Scientist: The target is a pyridoxamine 5'-phosphate oxidase family protein from Mycobacteriales.

Target sequence: MVRALLDVEITELLQADTVARLATIDPDGYPHVTPIWFLWTADAFHFTSYRDRPHLDRIHADPRVGLVIDIEDELRADGERPNRQVRVTGDAVLTPDTDYLWTDRIRAKYLGAAGDRPRNRERILITVRPREIVAVASV

Starting minibinder: SEFSSTEDPKEVLRLVEQLIKESGAGNSKLVQRLFSKLERAVAAGDLTAARALAQAISEVIEAREQ

Here is the predicted structure of the unmutated complex.
């Protein structure tokens, strides 16, 4: 059985430290799915990655992306594993992550502190303003 | 990493411990929570849950490295 998530449930899910799965399209039209950390703020999804990651080349050539964020709950006595999920489509915009600003914000969400890795490599900000959002609970 | 060929829940646990050590991901709260669930699945002999949790930990580590 599927139901729409309440607004508070969407907020809780998008603030959680779960992994997003980001879908990108290659030149042959095949989807690729990358596990990646995210931050939802200012009505957009934000991701960062090193400049050499293949998904960035895909987005540069074709900015249409999809993503899903979900949490699967513990097995219930009735044998079901409830799932809450947000599925999104949108166009990604690539900009430099100047001074690792967004990388630091994302790492603070997942680790409790900004990263301690060297800052000698270029990182890119991926910004996705939702074109479509589907937010459901499935039992 | 492929956990699908491992038929012993304790071996799944050992492989995940090594993966966390090699990646340095032990300070991630999400990794810590998933690892605790993995320990419980292994204690219960639940190979299916153990494999799923191991894969989830591997994906968190991959996401961390982007």
């Amino acid at each position: 059985m599927v139901r729409a998530l309440l607004d508070v449930e969407i907020t809780e899910l998008l603030q959680a430290d779960t992994v997003a799965r980001l879908a990108t399209i290659d030149p042959d039209g095949y989807p690729h799915v990358t596990p990646i950390w995210f931050l939802w703020t200012a009505d957009a999804f934000h991701f960062t990655s090193y400049r050499d990651r293949p998904h960035l080349d895909r987005i540069h050539a074709d900015p249409r992306v999809g993503l899903v964020i979900d949490i699967e709950d513990e097995l219930r006595a009735d044998g079901e594993r409830p799932n809450r999920q947000v599925r999104v489509t949108g166009d990604a915009v690539l900009t430099p992550d100047t001074d690792y600003l967004w990388t630091d914000r994302i790492r603070a969400k997942y680790l409790g502190a900004a990263g301690d890795r060297p800052r000698n490599r270029e990182r890119i900000l991926i910004t996705v303003r939702p074109r479509e959002i589907v937010a459901v609970a499935s039992v | 990493s492929e956990f699908s060929s491992t038929e012993d829940p304790k071996e799944v646990l050992r492989l995940v411990e090594q993966l966390i050590k090699e990646s340095g991901a032990g300070n991630s709260k999400l990794v810590q929570r998933l690892f605790s669930k993995l320990e419980r699945a292994v204690a219960a002999g639940d190979l299916t849950a153990a494999r799923a949790l191991a894969q989830a930990i591997s994906e968190v580590i991959e996401a961390r490295e982007q």

Colleague: Every structure and every effect on binding here is a computational prediction, not a measurement.

Scientist: Is R40K/A63V predicted to be an improvement or a regression over the starting binder?

Colleague: A regression. Binder R40, in helix 2, has no stable contact with the target, while A63, in helix 3, nestles against target V19, P35, I36 and W37. The mutant has no reliable placement. Branched valine may crowd a spot that suits alanine, though the two edits can't be separated.

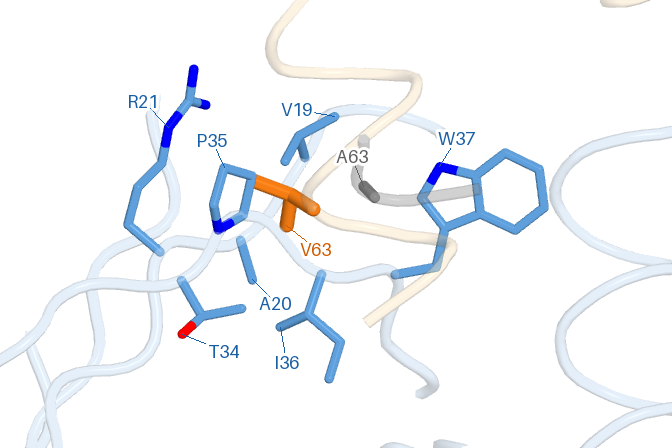
A63V overlaid on the parent pose near target V19, P35, I36 and W37, with the old side chain gray, the new one orange and target residues blue. Each close-up shows one of several predicted models, with close polar atoms joined by dashes; a bond that most other predictions lack is treated as absent in the text.

Scientist: For K29P/E65Q, which way does predicted binding move?

Colleague: Downward. Binder K29, in helix 2, only grazes target D17 and Y110. E65, in helix 3, forms a salt bridge with target R117 and hydrogen-bonds through its backbone to target R53. Proline restricts the backbone and glutamine removes a charge, but with the mutant's pose uncertain, the contacts don't identify a cause.

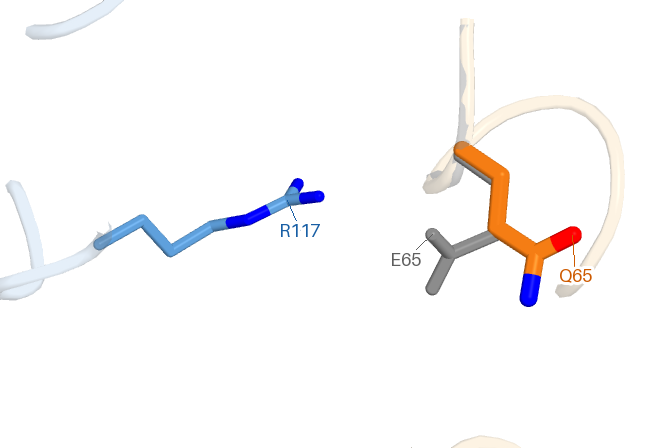
E65Q beside target R117.

Scientist: True or false: with E59L/A63K, the binder is predicted to bind less well than the parent sequence.

Colleague: True. Binder E59, in helix 3, pairs with target R21 and rests on target P35. Leucine can't form that salt bridge, and lysine puts a long, charged chain into alanine's largely nonpolar niche. Either could explain why no convincing complex emerges.

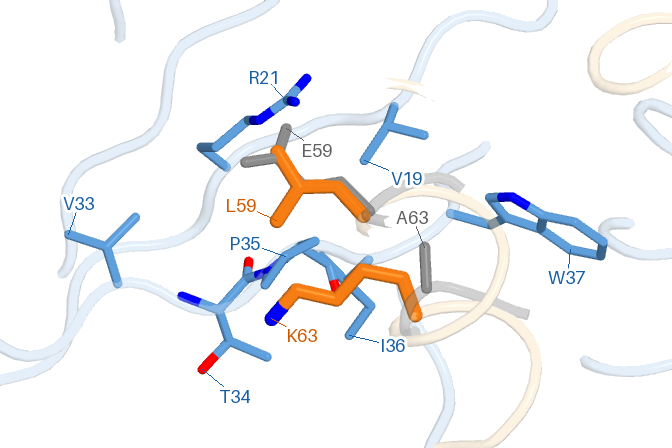
E59L/A63K overlaid on the parent pose near target V19, R21, P35 and W37.

Scientist: What's the predicted effect of A63Y/E65W on binding?

Colleague: Negative. Two large aromatics enter helix 3, and the binder no longer docks convincingly. Tyrosine probably needs more room than target V19, P35, I36 and W37 allow, while tryptophan gives up the charge pairing with target R117.

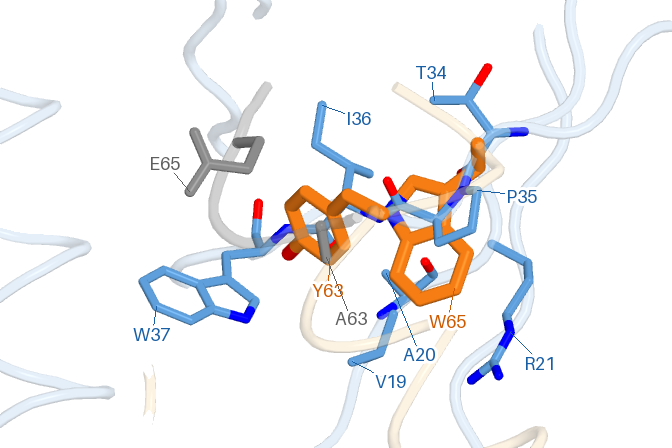
A63Y/E65W overlaid on the parent pose near target V19, P35, I36 and W37.

Scientist: Is R40M/Q66W an improvement or a regression in the predictions?

Colleague: A regression. Q66, the binder's last residue, lies against target T34 and I36 and shares a backbone-to-backbone hydrogen bond with target Y50. The mutant's placement is unresolved. Since binder R40 has no lasting contact to lose, I suspect tryptophan's bulk, but that is an inference.

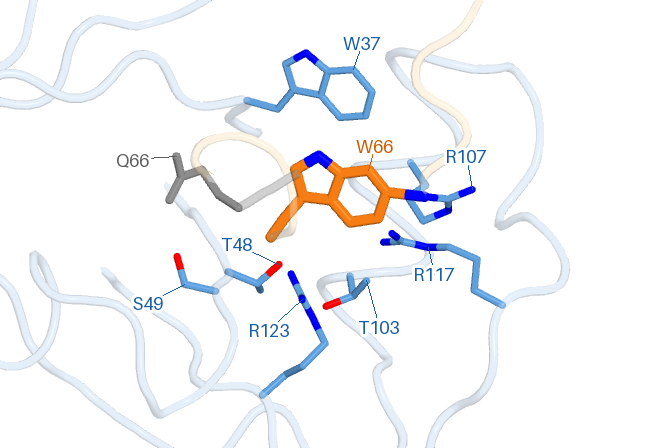
Q66W near target W37, T48, S49, R117 and R123.

Scientist: What direction does modelled binding take with K37R/V60I?

Colleague: It deteriorates. Binder K37, in helix 2, doesn't consistently touch the target, and V60, in helix 3, sits against target V19. Both edits are conservative, yet the pose becomes unreliable. Isoleucine's extra carbon might be unwelcome there, but the contacts don't settle it.

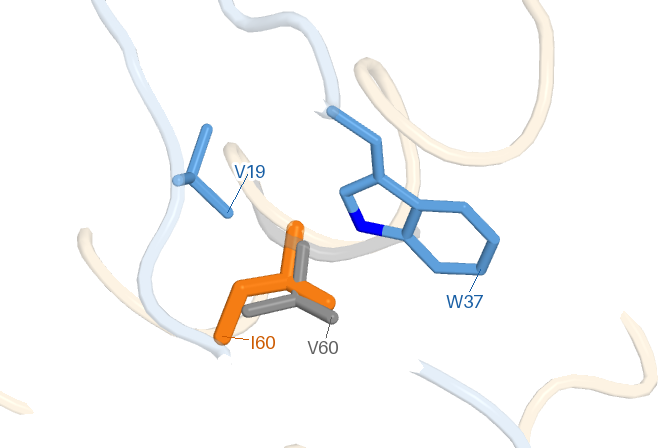
V60I beside target V19 and W37.

Scientist: True or false: R64F/Q66S weakens predicted binding.

Colleague: False; it is expected to bind about as well. Binder R64, in helix 3, leans on target W37 but sits near the like-charged target R117. Phenylalanine keeps the W37 contact, adds packing with target L111 and R117, and makes a backbone hydrogen bond to R117. Serine loses glutamine's packing on target T34 and I36 but keeps the backbone bond to target Y50. Gains and losses may cancel, and the parent sequence stays.

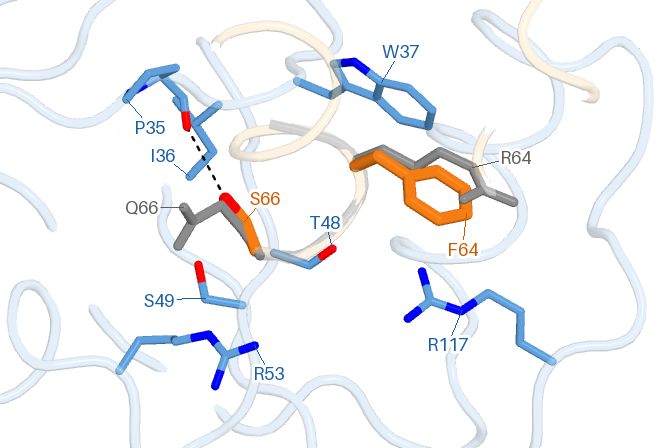
R64F/Q66S near target I36, W37, S49 and R117.

Scientist: What does R33N/A63L do to predicted binding?

Colleague: Negative. Binder R33, in helix 2, forms a salt bridge with target D17, which short, neutral asparagine can't reproduce. Leucine also enlarges position 63, as earlier unsuccessful mutants did. No dependable pose remains to distinguish these explanations.

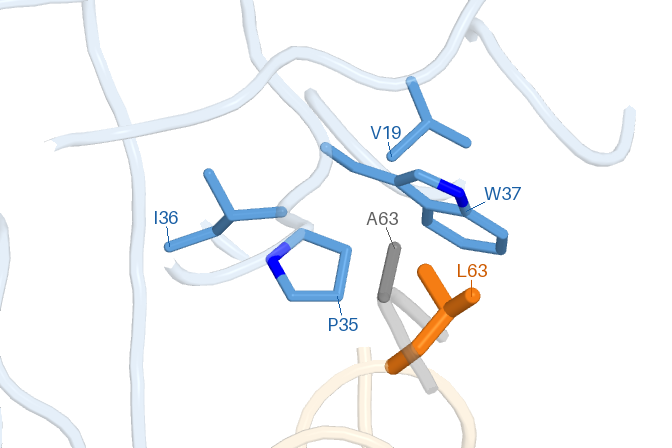
A63L among target V19, P35, I36 and W37.

Scientist: Is L30R/V60T predicted to improve on the parent sequence or regress?

Colleague: A large improvement. Binder L30, in helix 2, lies against target D17. Arginine keeps that contact and extends to target T18, and its positive charge plausibly suits this acidic spot on the loop. Threonine is about valine's size but more polar, and only brushes target V19 and W37 where valine packed against V19. Neither edit can take sole credit, and both enter the parent sequence.

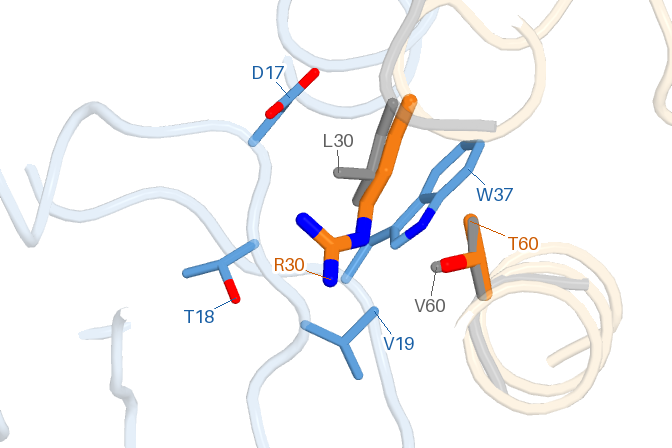
L30R/V60T beside target D17, T18, V19 and W37.

Scientist: For R30M/R64T, which way does computed binding go?

Colleague: Sharply downward, with no trustworthy pose. Methionine removes the positive charge that binder R30 holds beside target D17 and T18. Threonine at 64 is short and less comfortable in a helix, so it may also fail to cover target W37 as arginine does.

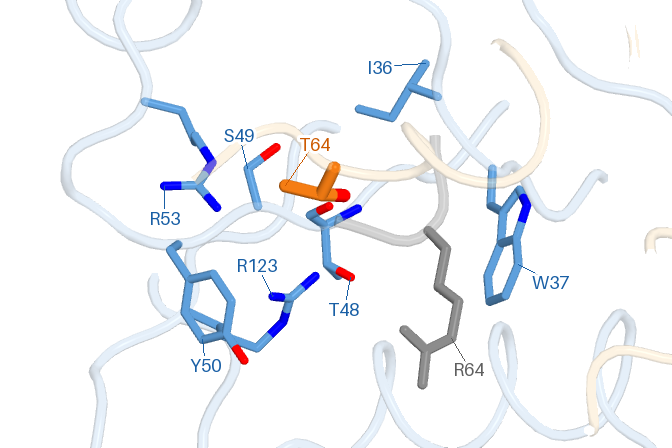
R64T overlaid on the parent pose near target I36, W37, Y50 and R53.

Scientist: True or false: with N27K/K29P, the binder is expected to bind less well.

Colleague: False; it is predicted to bind better, and both edits are kept. Binder N27, in a loop, grazes target L111, while the new lysine has no consistent contact. K29 lightly touches target D17, Y110, L111 and G112, whereas proline settles against L111. Elsewhere, binder R30 gains a salt bridge with target D17, and Q66 a backbone hydrogen bond to target R123.

Proline is often tolerated near the start of a helix and may steady this one. But K29P also appeared in a mutant that fared worse, so any benefit seems to depend on context.

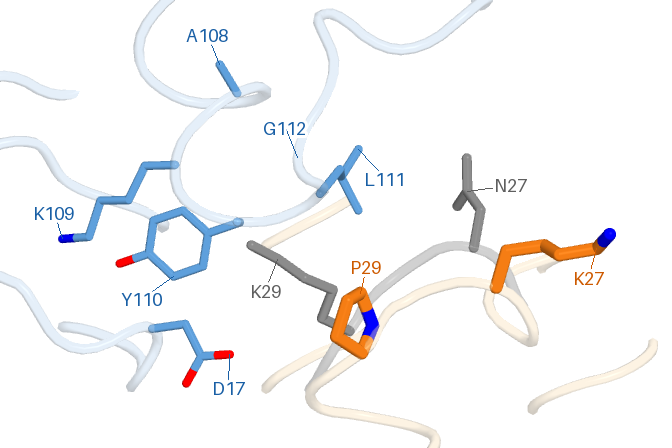
N27K/K29P near target D17, Y110, L111 and G112.

Scientist: How does R30E/E59Q affect modelled binding?

Colleague: Negative, and strongly so. The parent has salt bridges from binder R30 to target D17 and from binder E59 to target R21. Glutamate at 30 would face a like charge, and glutamine at 59 has no charge to offer. Disrupting both pairs could explain why the binder finds no clear position.

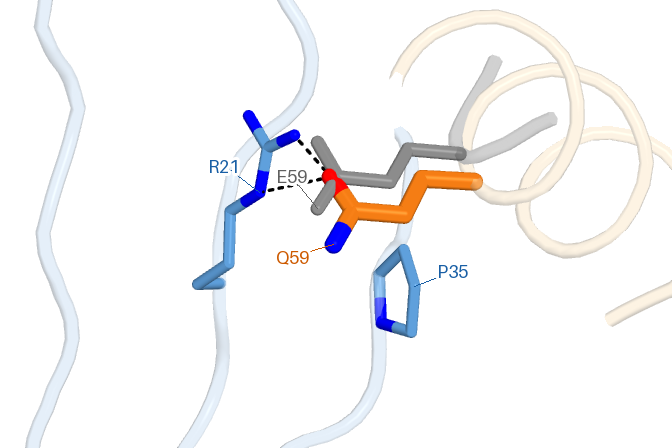
E59Q beside target R21 and P35.

Scientist: Is R30L/E65Q a predicted improvement or regression?

Colleague: A large regression, and the docking is uncertain. Restoring leucine at 30 removes the charge that pairs with target D17, while glutamine at 65 removes the one that pairs with target R117. Every mutant replacing R30 has done badly, which points toward that arginine, though each carries another edit.

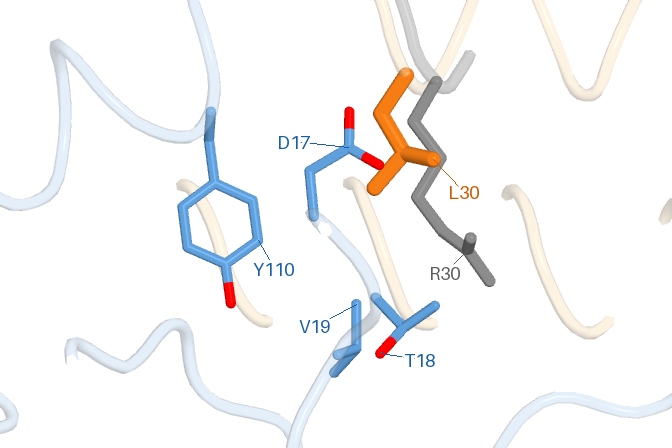
R30L near target D17, T18, V19 and Y110.

Scientist: Which direction does predicted binding take with E59A/E65N?

Colleague: Steeply downward. Alanine can't pair with target R21 and offers less surface to target P35. Asparagine can't form the salt bridge with target R117 and is a poorer helix former than glutamate. Without a credible pose I can't apportion the loss, but replacing binder E59 again accompanies a setback.

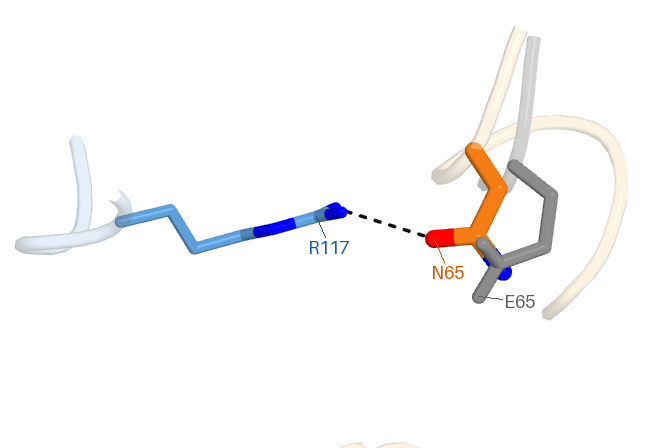
E65N beside target R117.

Scientist: True or false: R33Y/Q66T lowers predicted binding.

Colleague: True, by a lot, and no pose stands out. Tyrosine can't keep binder R33's salt bridge with target D17. Short, branched threonine may lose Q66's packing on target T34 and I36, or disturb its backbone bonds to target Y50 and R123. Serine was tolerated at 66 alongside R64F, so I lean toward the lost charge as the cause.

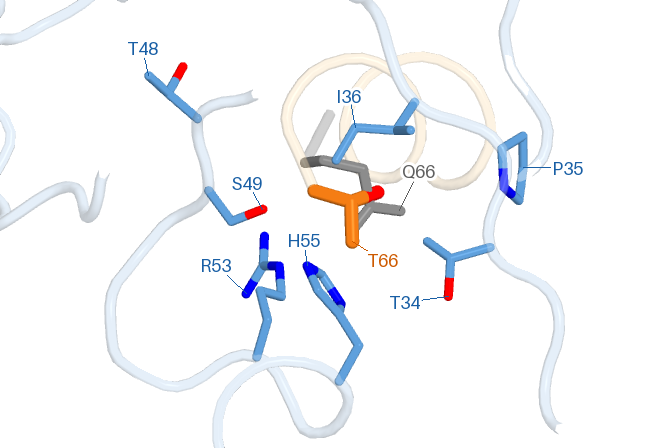
Q66T near target T34, P35, I36 and R53.

Scientist: What's the computed effect of R64M/E65Q on binding?

Colleague: Positive, and strongly so; this becomes the parent sequence. Methionine packs against target W37 as arginine did, without putting a positive charge near target R117. Glutamine gives up the salt bridge with R117 but keeps the backbone bond to target R53. Binder R30 also loses its salt bridge with target D17, and Q66 its bond to target R123.

A contact list alone wouldn't suggest such a gain. Relief of repulsion is one plausible reason, and the pair also leaves the binder's net charge unchanged. E65Q appeared in two poorer mutants, so it can't be called helpful by itself.

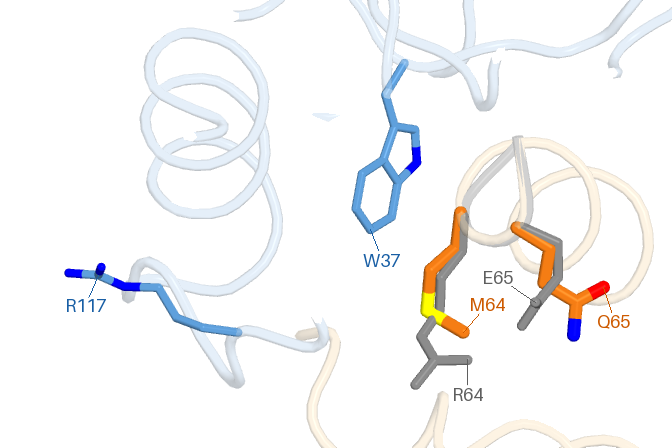
R64M/E65Q beside target W37 and R117.

Scientist: Is S28M/Q66W an improvement or a regression in modelled binding?

Colleague: A large regression, despite added contacts. Binder S28, in a loop, skims target Y110 and L111, while methionine packs against both and target W37. Tryptophan retains Q66's contacts with target T34, I36 and Y50. It adds packing on target S49, R53 and H55 and a hydrogen bond to the backbone of target P35, and its own backbone bonds to target R123 instead of R53.

Binder T60 now packs on target V19, and M64 gains a backbone bond to target R117. However, binder A63 loses touch with target V19 and P35. The bulkier residues may shift helix 3 out of its close fit.

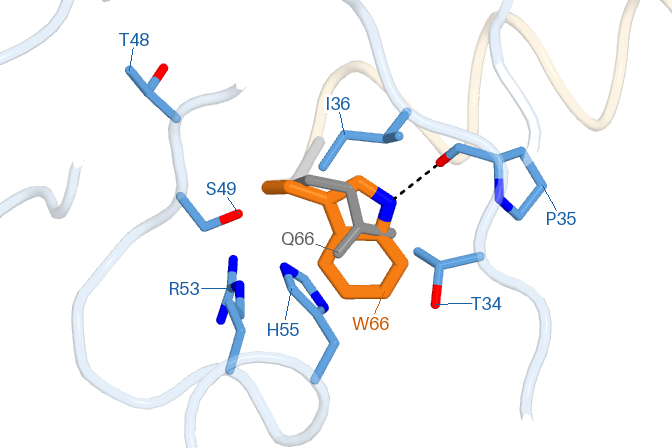
Q66W near target T34, P35, I36, S49, R53 and H55.

Scientist: For R33K/A63L, which way does expected binding move?

Colleague: Far downward, with no secure placement. Lysine keeps binder R33's charge but is shorter and has fewer ways to hydrogen-bond with target D17. Leucine again puts bulk where A63 meets target V19, P35, I36 and W37. Crowding would fit all the results at 63, although none isolates it.

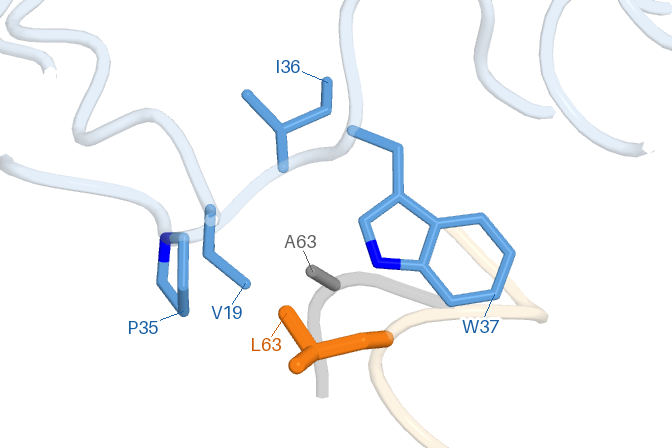
A63L against target V19, P35, I36 and W37.

Scientist: Which design comes out best overall?

Colleague: The one carrying N27K/K29P/L30R/V60T/R64M/E65Q. It is predicted to bind far better than the starting binder, with a confidently modelled interface.

Final sequence: SEFSSTEDPKEVLRLVEQLIKESGAGKSPRVQRLFSKLERAVAAGDLTAARALAQAISETIEAMQQ

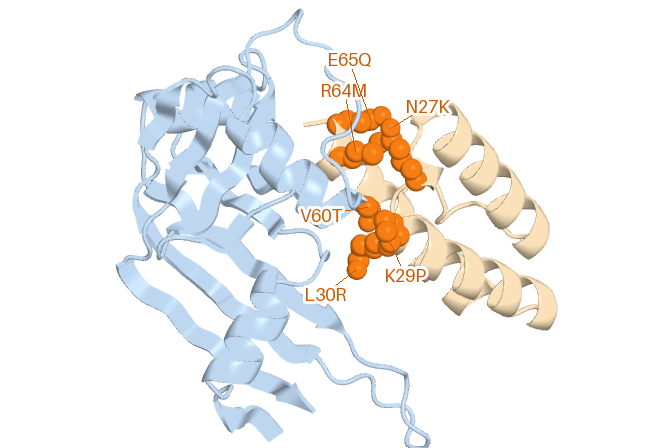
The whole final complex, with the target pale blue, the binder pale orange and side chains that differ from the start as orange spheres.

Scientist: So what does this target want from a binder?

Colleague: The predictions favor a close fit at the end of binder helix 3, with a small alanine at 63 against target V19, P35, I36 and W37. Glutamate at 59 pairs with target R21, and E59 and E62 both rest on target P35. Methionine at 64 covers target W37, with neutral glutamine beside it at 65. The backbone at 65 and 66 bonds to target R53, and at 66 also to target Y50, while the Q66 side chain packs on target T34 and I36.

On helix 2, they favor arginines at 30 and 33 facing target D17, with R30 also reaching target T18. Threonine at 60 arrived together with R30, and proline at 29 with K27, which lies against target L111 in the final model.

They argue against enlarging position 63, putting tryptophan at 66, or replacing binder R30, R33 or E59. Because every edit came in a pair, these preferences are inferences. Here, added contacts are no guarantee of better predicted binding, especially if the fit around A63 loosens.